# Fitting a helical minibinder to an FHA domain protein

How does a small helical protein hold on to a surface where greasy side chains lie among charges of both signs? Burying nonpolar atoms is usually favorable, but a charged group that gives up its water needs a partner in return. That is the problem posed by this site, made mostly of loops and strands, on an FHA domain-containing protein from Chloroflexota.

The target sequence: MRKCQECDHDNLVGAMVCEDCGFPLMTGQSGDAAAPVYGAVPVHTAGFDLRDEMRVYIEFVGFETRIELKPNAQTTFGRQDTNGAANPDVDLTPYGAFEKGVSRTHALMQRREHALMLQDLGSSNGTLVNGRRVAANQPRLIQDGDEIMFGQLAARVHFV

The starting binder, 63 residues long: QSPREIFLSSEEGREEMEYIKQAYAGNADEYEGMTLEEVLNDPDSPLGYFYRRVIYRYLRELQ

Predicted structure:
Amino acid sequence: MRKCQECDHDNLVGAMVCEDCGFPLMTGQSGDAAAPVYGAVPVHTAGFDLRDEMRVYIEFVGFETRIELKPNAQTTFGRQDTNGAANPDVDLTPYGAFEKGVSRTHALMQRREHALMLQDLGSSNGTLVNGRRVAANQPRLIQDGDEIMFGQLAARVHFV
Amino acid sequence: QSPREIFLSSEEGREEMEYIKQAYAGNADEYEGMTLEEVLNDPDSPLGYFYRRVIYRYLRELQ
Repeated sequence: MRKCQECDHDNLVGAMVCEDCGFPLMTGQSGDAAAPVYGAVPVHTAGFDLRDEMRVYIEFVGFETRIELKPNAQTTFGRQDTNGAANPDVDLTPYGAFEKGVSRTHALMQRREHALMLQDLGSSNGTLVNGRRVAANQPRLIQDGDEIMFGQLAARVHFV
Repeated sequence: QSPREIFLSSEEGREEMEYIKQAYAGNADEYEGMTLEEVLNDPDSPLGYFYRRVIYRYLRELQ
């Protein structure tokens, strides 16, 4: 057993974070930039652990351009309205959004607490993650390499 | 009172739990056959990891 230094909760040896309060029990091992250990430390968090120093890129299938999501911010996705009524943070119009059924206010990504969350904002044609529908206004946790469909517009997420 | 209990009794804690319940419902296909409590206590669960990170940040901000 390993006692949490923040709350004194007894945890299993090898636990990454305290079961009770979330304090990092592996402090300095997973986030230590001085001497990274490849393949040994981050294996439990591969794919969904979005550390603060990492970057997030969105790649649209069939296009060479990538969009970088801003750190510590939420980002709206949709097609821009020429009348100025809709103004998404990421305008999907250059990627054929209208023809692919993308709504003006389609989806929201939020980066916080070492995670990336996606929610559909009530789009007409829906949002899929890896082929599975995301219910409107219900957050979906996104992992490295996930495929997102905004209507029929396909995108892939990269944590770097 | 444990750190988890302090967090869950706060307004911020209750708001975050509503968000987590919505995320659990939105990922129901991934968590088939598991209760919310089982998901949150699973050390390999991405939503459980998020939950514990939220508690940790809340407690750090109190200091």

Every structure and every effect on binding described here is computed, so however reasonable it looks, none has been measured. Each trial makes one or more replacements in the binder and is compared with the incumbent, the best design so far.

## Helix 4 and the surrounding contacts

What does R53E do in the binder's helix 4? It is expected to hurt. R53 lies against the target's E113 and H114 and hydrogen-bonds to the histidine, whereas the variant cannot be placed reliably. Glutamate probably suffers from being shorter and from bringing a negative charge close to E113.

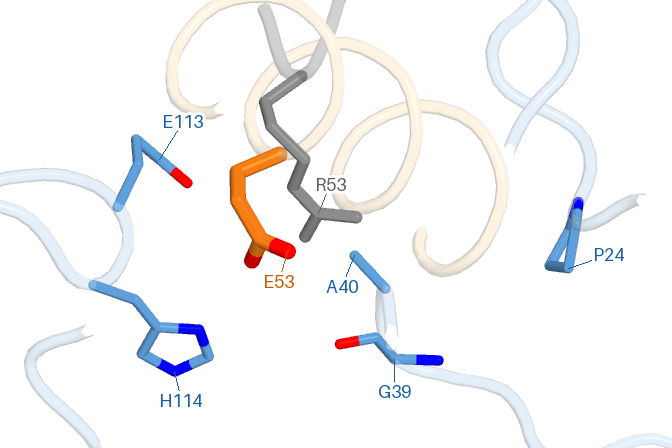
R53E near target E113 and H114, with the old side chain gray, the new one orange and target residues blue. Only one of the repeated predictions is pictured each time, with dashes for its possible hydrogen bonds; a bond that most other predictions lack is treated as absent in the text.

How does E16K/I55L/L59F fare? It is expected to reduce affinity sharply. Binder E16, in helix 2, forms a salt bridge with target R112, while I55 and L59 in helix 4 rest on target C21. The variant has no dependable pose. Lysine could repel R112, but the reshaped hydrophobic side chains may share the blame.

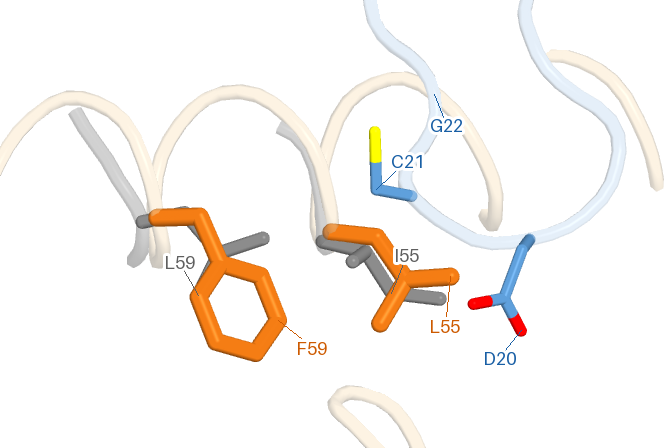
I55L and L59F near target D20, C21 and G22, with the variant laid onto the earlier pose.

Does D44E, in the loop before helix 4, matter? It is expected to make little difference. Both acids only graze target F48, so the extra methylene finds nothing new to hold. Elsewhere, binder L59 loses its contact with target C21, at no evident cost.

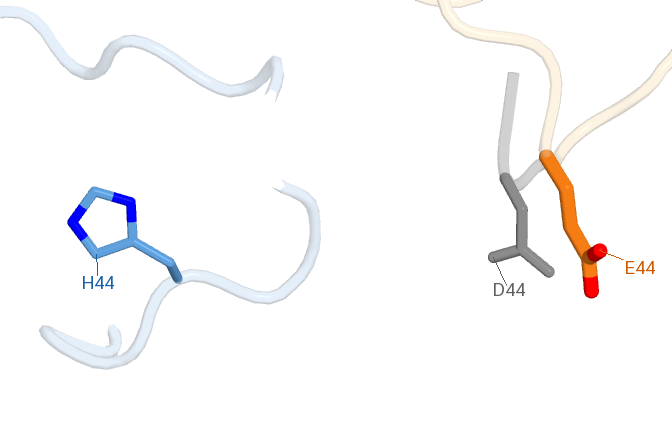
D44E beside target H44.

What comes of A23S/D29N/F50L? The set is expected to hurt. In the incumbent, A23 touches target P139, D29 pairs with target R132, and the F50 ring lies across target R112, E113, A115 and M117. Leucine may cover that broad patch less well, but with the pose uncertain and two other replacements present, this is only a guess.

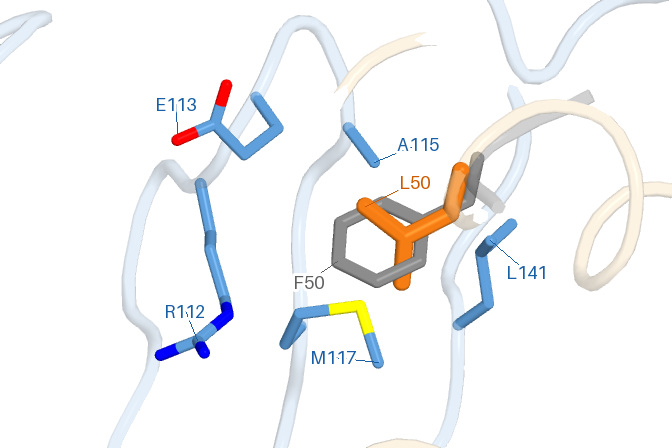
F50L among target R112, E113, A115, M117 and L141.

## Helix 2 and its neighbors in the interface

What is the effect of Y19W/R52H/R53E? A large loss of affinity is expected. Binder Y19 sits on target M117 and P139, and binder R52 lies along target V17 and E19. No convincing arrangement emerges for the variant. R53E is already unfavorable alone, and a bulkier ring at 19 or a shorter side chain at 52 may add to the damage.

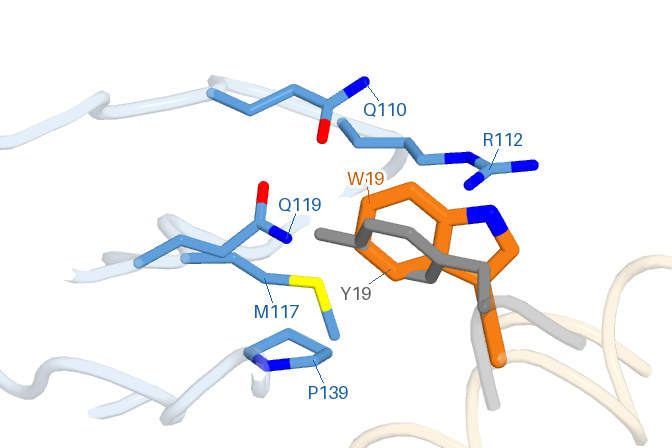
Y19W near target Q110, R112, M117 and P139.

And D29S by itself? Affinity is expected to stay about the same. The salt bridge to target R132 gives way to a backbone hydrogen bond with the same residue. Charge pairs exposed to water often yield little net energy, which may be why a neutral polar residue can stand in.

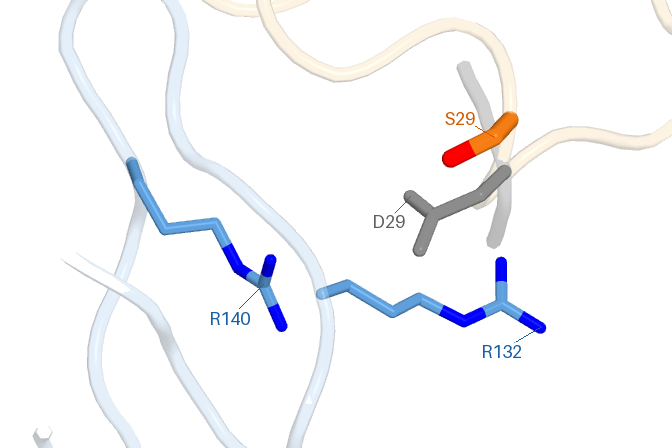
D29S with target R132 and R140.

Where does Y19K lead? It is expected to hurt badly. The tyrosine offers a flat face to target M117 and P139, and with lysine the binder finds no clear seat. A flexible, charged chain is presumably a poor cover for these nonpolar residues, especially with target R112 nearby.

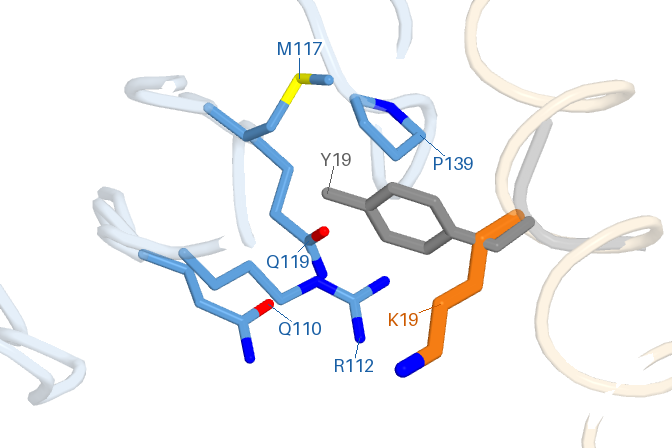
Y19K near target R112, M117 and P139, with the variant laid onto the earlier pose.

What happens with E16Q/D29S/R52K? The combination is expected to reduce affinity, and its pose is doubtful. Glutamine removes the charge that pairs with target R112, and lysine replaces the arginine lying along target V17 and E19. Since D29S is neutral alone, suspicion falls on these two, without singling out either.

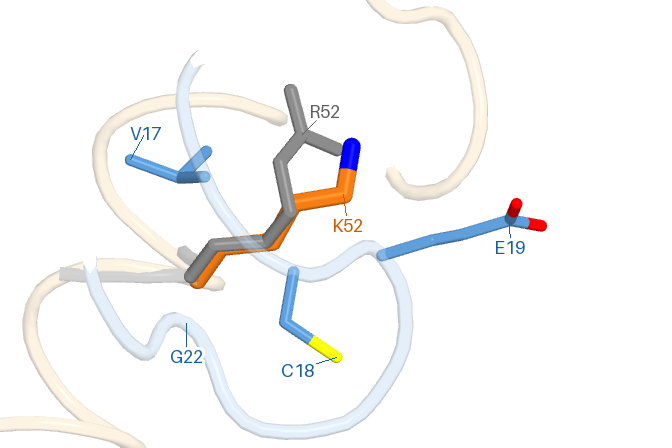
R52K beside target V17, C18, E19 and G22.

How does the binder take E16I/A25G/D44E? These replacements are expected to hurt a great deal. Binder A25 and D44 only brush target Q138 and F48, respectively, and the variant's contacts cannot be trusted. Isoleucine cannot form the salt bridge to target R112, and glycine tends to destabilize a helix, so either could be responsible.

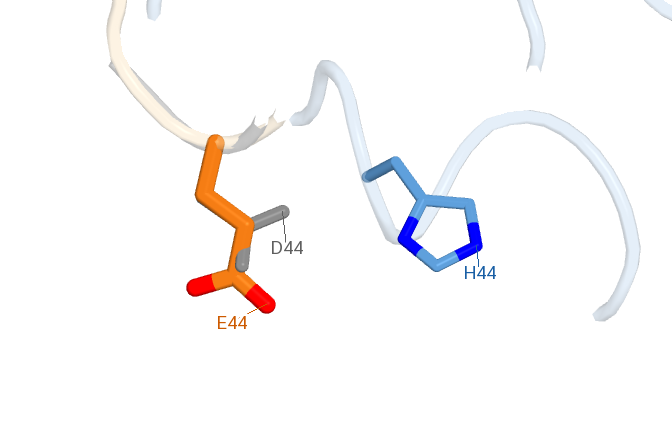
D44E near target H44, with the variant laid onto the earlier pose.

What about G26D/R52L/R53E? Affinity is expected to fall steeply. Binder G26 is only marginally in touch with target Q138, but the two arginines lie against target E19 and E113. Removing both while adding two acids makes the binder much more negative, a plausible reason why no stable placement is found.

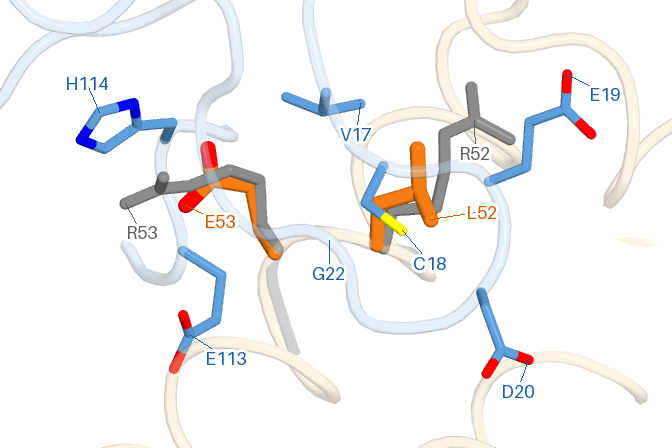
R52L and R53E near target V17, E19, E113 and H114, with the variant laid onto the earlier pose.

Which way does R4M/A23T/N27S go? It is expected to hurt severely, and the binder's position becomes unclear. R4, in helix 1, makes a salt bridge with target D20 and a hydrogen bond to the backbone of target E19. Binder N27 hydrogen-bonds to target R140 and the P139 backbone. Methionine cannot copy the first set of bonds, serine may be too short for the second, and threonine adds bulk where A23 meets P139. Their effects cannot be separated.

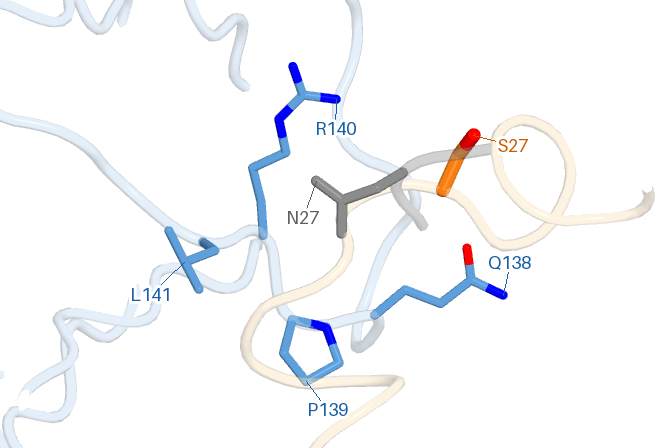
N27S beside target Q138, P139, R140 and L141, with the variant laid onto the earlier pose.

What does Q22Y bring to helix 2? It is expected to reduce affinity. The glutamine merely skims target N137, Q138 and P139, yet the tyrosine variant has no credible pose. Such faint contacts do not explain the loss, though the ring might crowd that loop.

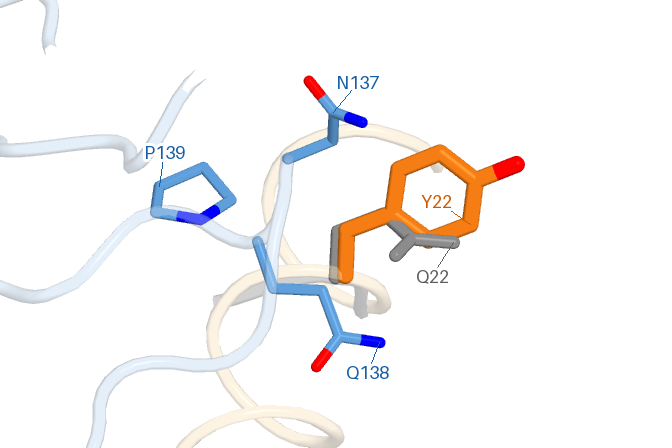
Q22Y near target N137, Q138 and P139.

And N27W, farther along the same helix? This replacement is expected to hurt. Asparagine's compact amide can both donate and accept hydrogen bonds, which suits the target's P139 backbone and R140. The tryptophan variant is not placed with any certainty, perhaps because its large ring cannot reproduce that geometry.

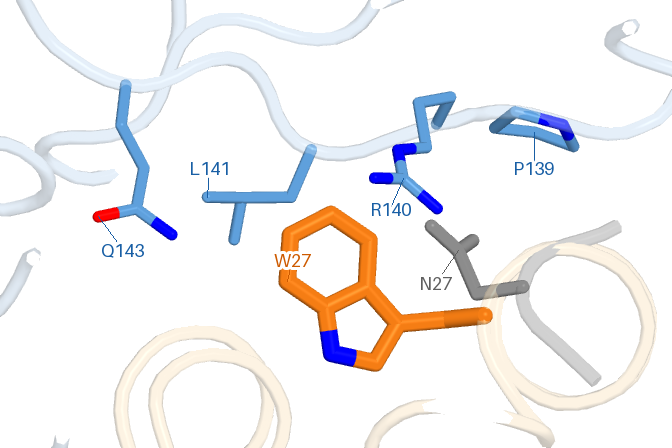
N27W near target P139, R140, L141 and Q143.

## Helix 4, the loop before it and helix 2

What follows from Y56L? It is expected to enhance affinity greatly, and the variant becomes the incumbent. Y56 rests on target G22, F23 and P24 and shares a backbone hydrogen bond with C21, whereas leucine keeps no steady contact.

The pose shifts as well. Binder Y19 gains a hydrogen bond to target Q110, D29 settles against target R132, and L47 takes over from P46 on target L141. Helix 1 loses its contact with target C21 and its hydrogen bond to E19. The benefit therefore seems to come from reseating the binder, more than from anything leucine touches.

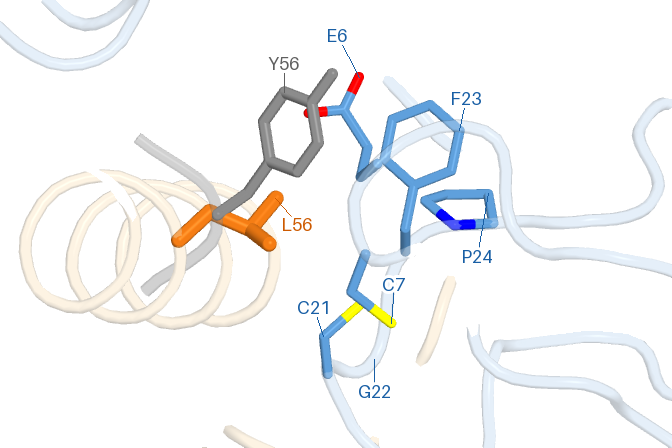
Y56L near target C21, G22, F23 and P24.

With L56 in place, how does D44E/I55M/E61K do? It is expected to hurt, so the incumbent stays. None of these positions engages the target firmly, before or after. The binder shifts, bringing its Y49 onto target F48 and D49 and its P46 back to target L141, while losing the Y19 bond to Q110 and the L47 contact with L141. The local contacts do not reveal which replacement causes this.

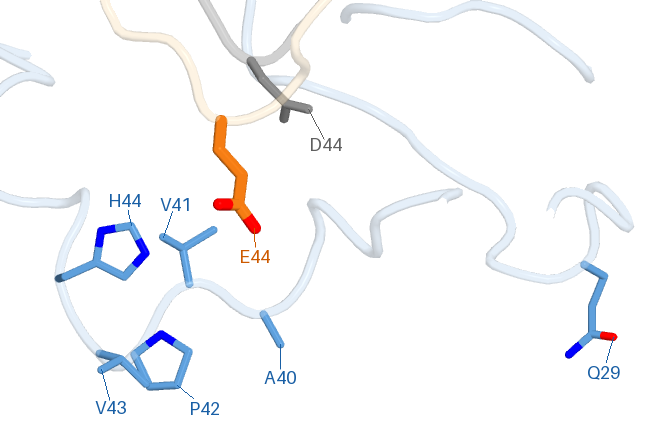
D44E near target P42, V43 and H44.

What does Y19F/E30L/D44E do? The trio is expected to help, and all three are carried forward. F19 loses the hydroxyl that bonds to target Q110 but lies against Q110, M117 and P139. L30 gives up a salt bridge with target R140 for glancing contact with F48 and L141. E44 now reaches target P42 and hydrogen-bonds to H44, and binder N27 succeeds L47 on target L141. The longer acid and the less polar ring may both contribute, but neither is tested alone in this setting.

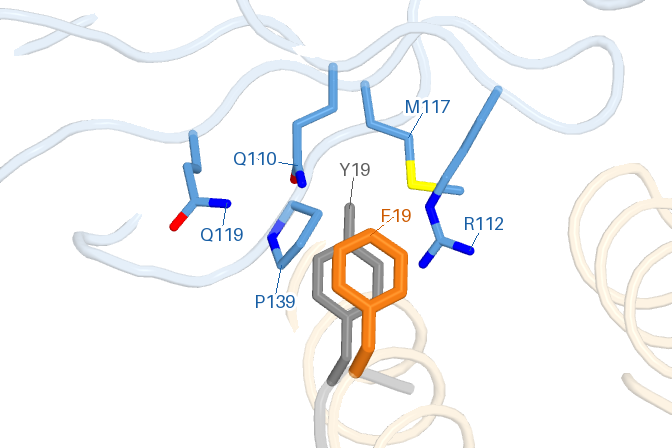
Y19F among target Q110, R112, M117 and P139.

What results from L8E/I55M/L56Y? It is expected to enhance affinity, making this the new incumbent. Neither E8 in helix 1 nor M55 holds the target steadily. L56 only grazes target E6, but in a shifted pose the restored tyrosine lies along target E19, D20, C21 and G22. Binder Y49 gains a hydrogen bond to E6 and contact with G22 and F23, while lesser contacts at binder positions 19, 23 and 44 disappear.

Tyrosine thus returns to 56 with a different footprint. Its value probably depends on how the binder is seated, although the accompanying replacements may share the credit.

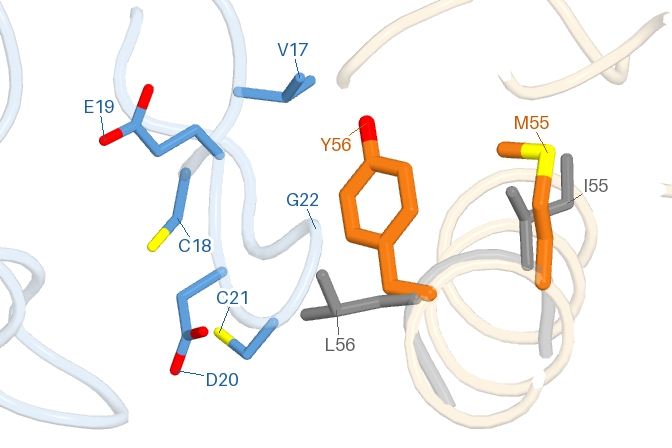
L56Y and I55M near target E19, D20, C21 and G22, with the old binder laid onto the new pose.

How does N27D/E44K/R52I turn out? It is expected to reduce affinity drastically, and no trustworthy pose remains. In the incumbent, N27 hydrogen-bonds to the backbone of target P139 and L141, E44 touches target M26, T27 and H44, and R52 bonds to the backbone of target G22. Neither aspartate's nor isoleucine's side chain can donate to a backbone carbonyl, and lysine reverses the loop residue's charge. Any of these could matter.

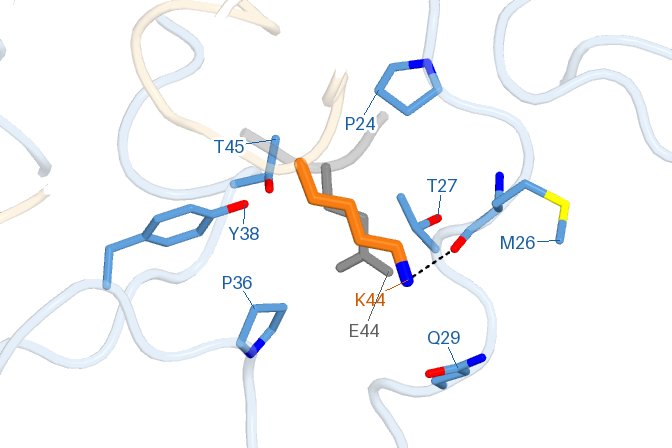
E44K near target P24, M26, T27 and Q29.

What about R53N? It is expected to hurt greatly. Arginine forms a salt bridge with target E113 and a hydrogen bond with H114, while asparagine only touches E113. The pose moves, and binder Y49 loses its hold on target E6, G22 and F23. Since both an acid and a neutral amide fall short here, the position appears to need arginine's reach and positive charge.

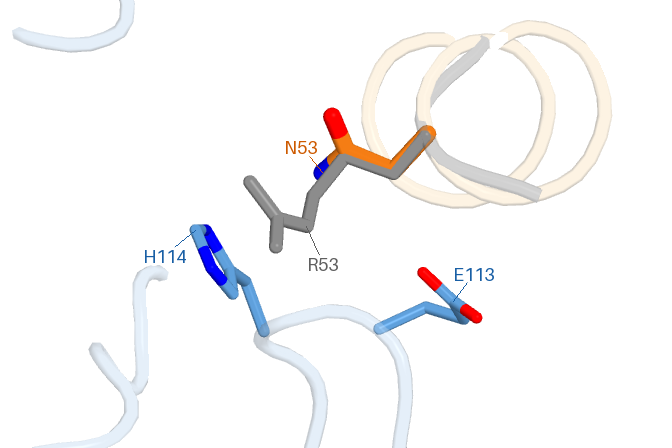
R53N with target E113 and H114, with the old binder laid onto the new pose.

## What the target asks of a binder

The best design carries L8E/Y19F/E30L/D44E/I55M, with position 56 back to tyrosine. It is expected to bind far better than the starting design, and its interface is predicted with confidence.

Its sequence: QSPREIFESSEEGREEMEFIKQAYAGNADLYEGMTLEEVLNDPESPLGYFYRRVMYRYLRELQ

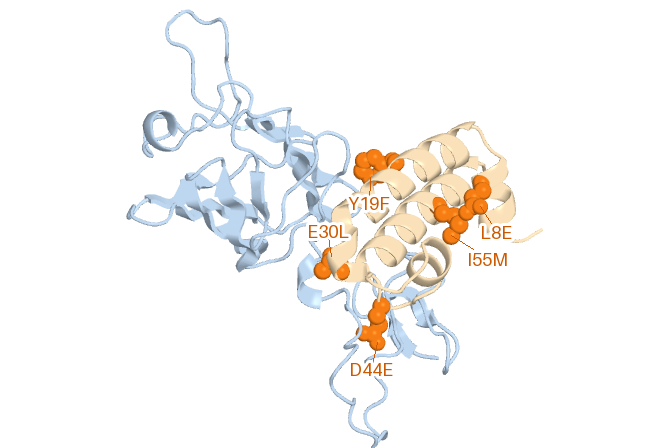
The final complex, with the target pale blue, the binder pale orange and side chains that differ from the start as orange spheres.

The predictions favor aromatic rings over the target's nonpolar patches: binder F19 on M117 and P139, F50 on A115, M117 and their neighbors, and Y49 on G22 to P24. Y56 follows the target's E19 to G22 loop, although the best side chain there seems to depend on the pose.

They also favor long, positive side chains along helix 4. Binder R53 and R57 pair with target E113, R60 pairs with target D20, and R52 reaches the G22 backbone. Of these, R53 has the most direct support. On helix 2, the models favor a small amide at 27 for the target's P139 to L141 backbone and, less certainly, an acid at 16 facing target R112. Position 29 accepts serine in the starting design, and glutamate at 44 appears in both favorable and unfavorable combinations.

The predictions argue against lysine at 19, large rings at 22 or 27, and a shorter, neutral or acidic residue at 53. They also suggest judging each replacement by the whole interface, since a side chain that makes little contact can still change how the binder sits.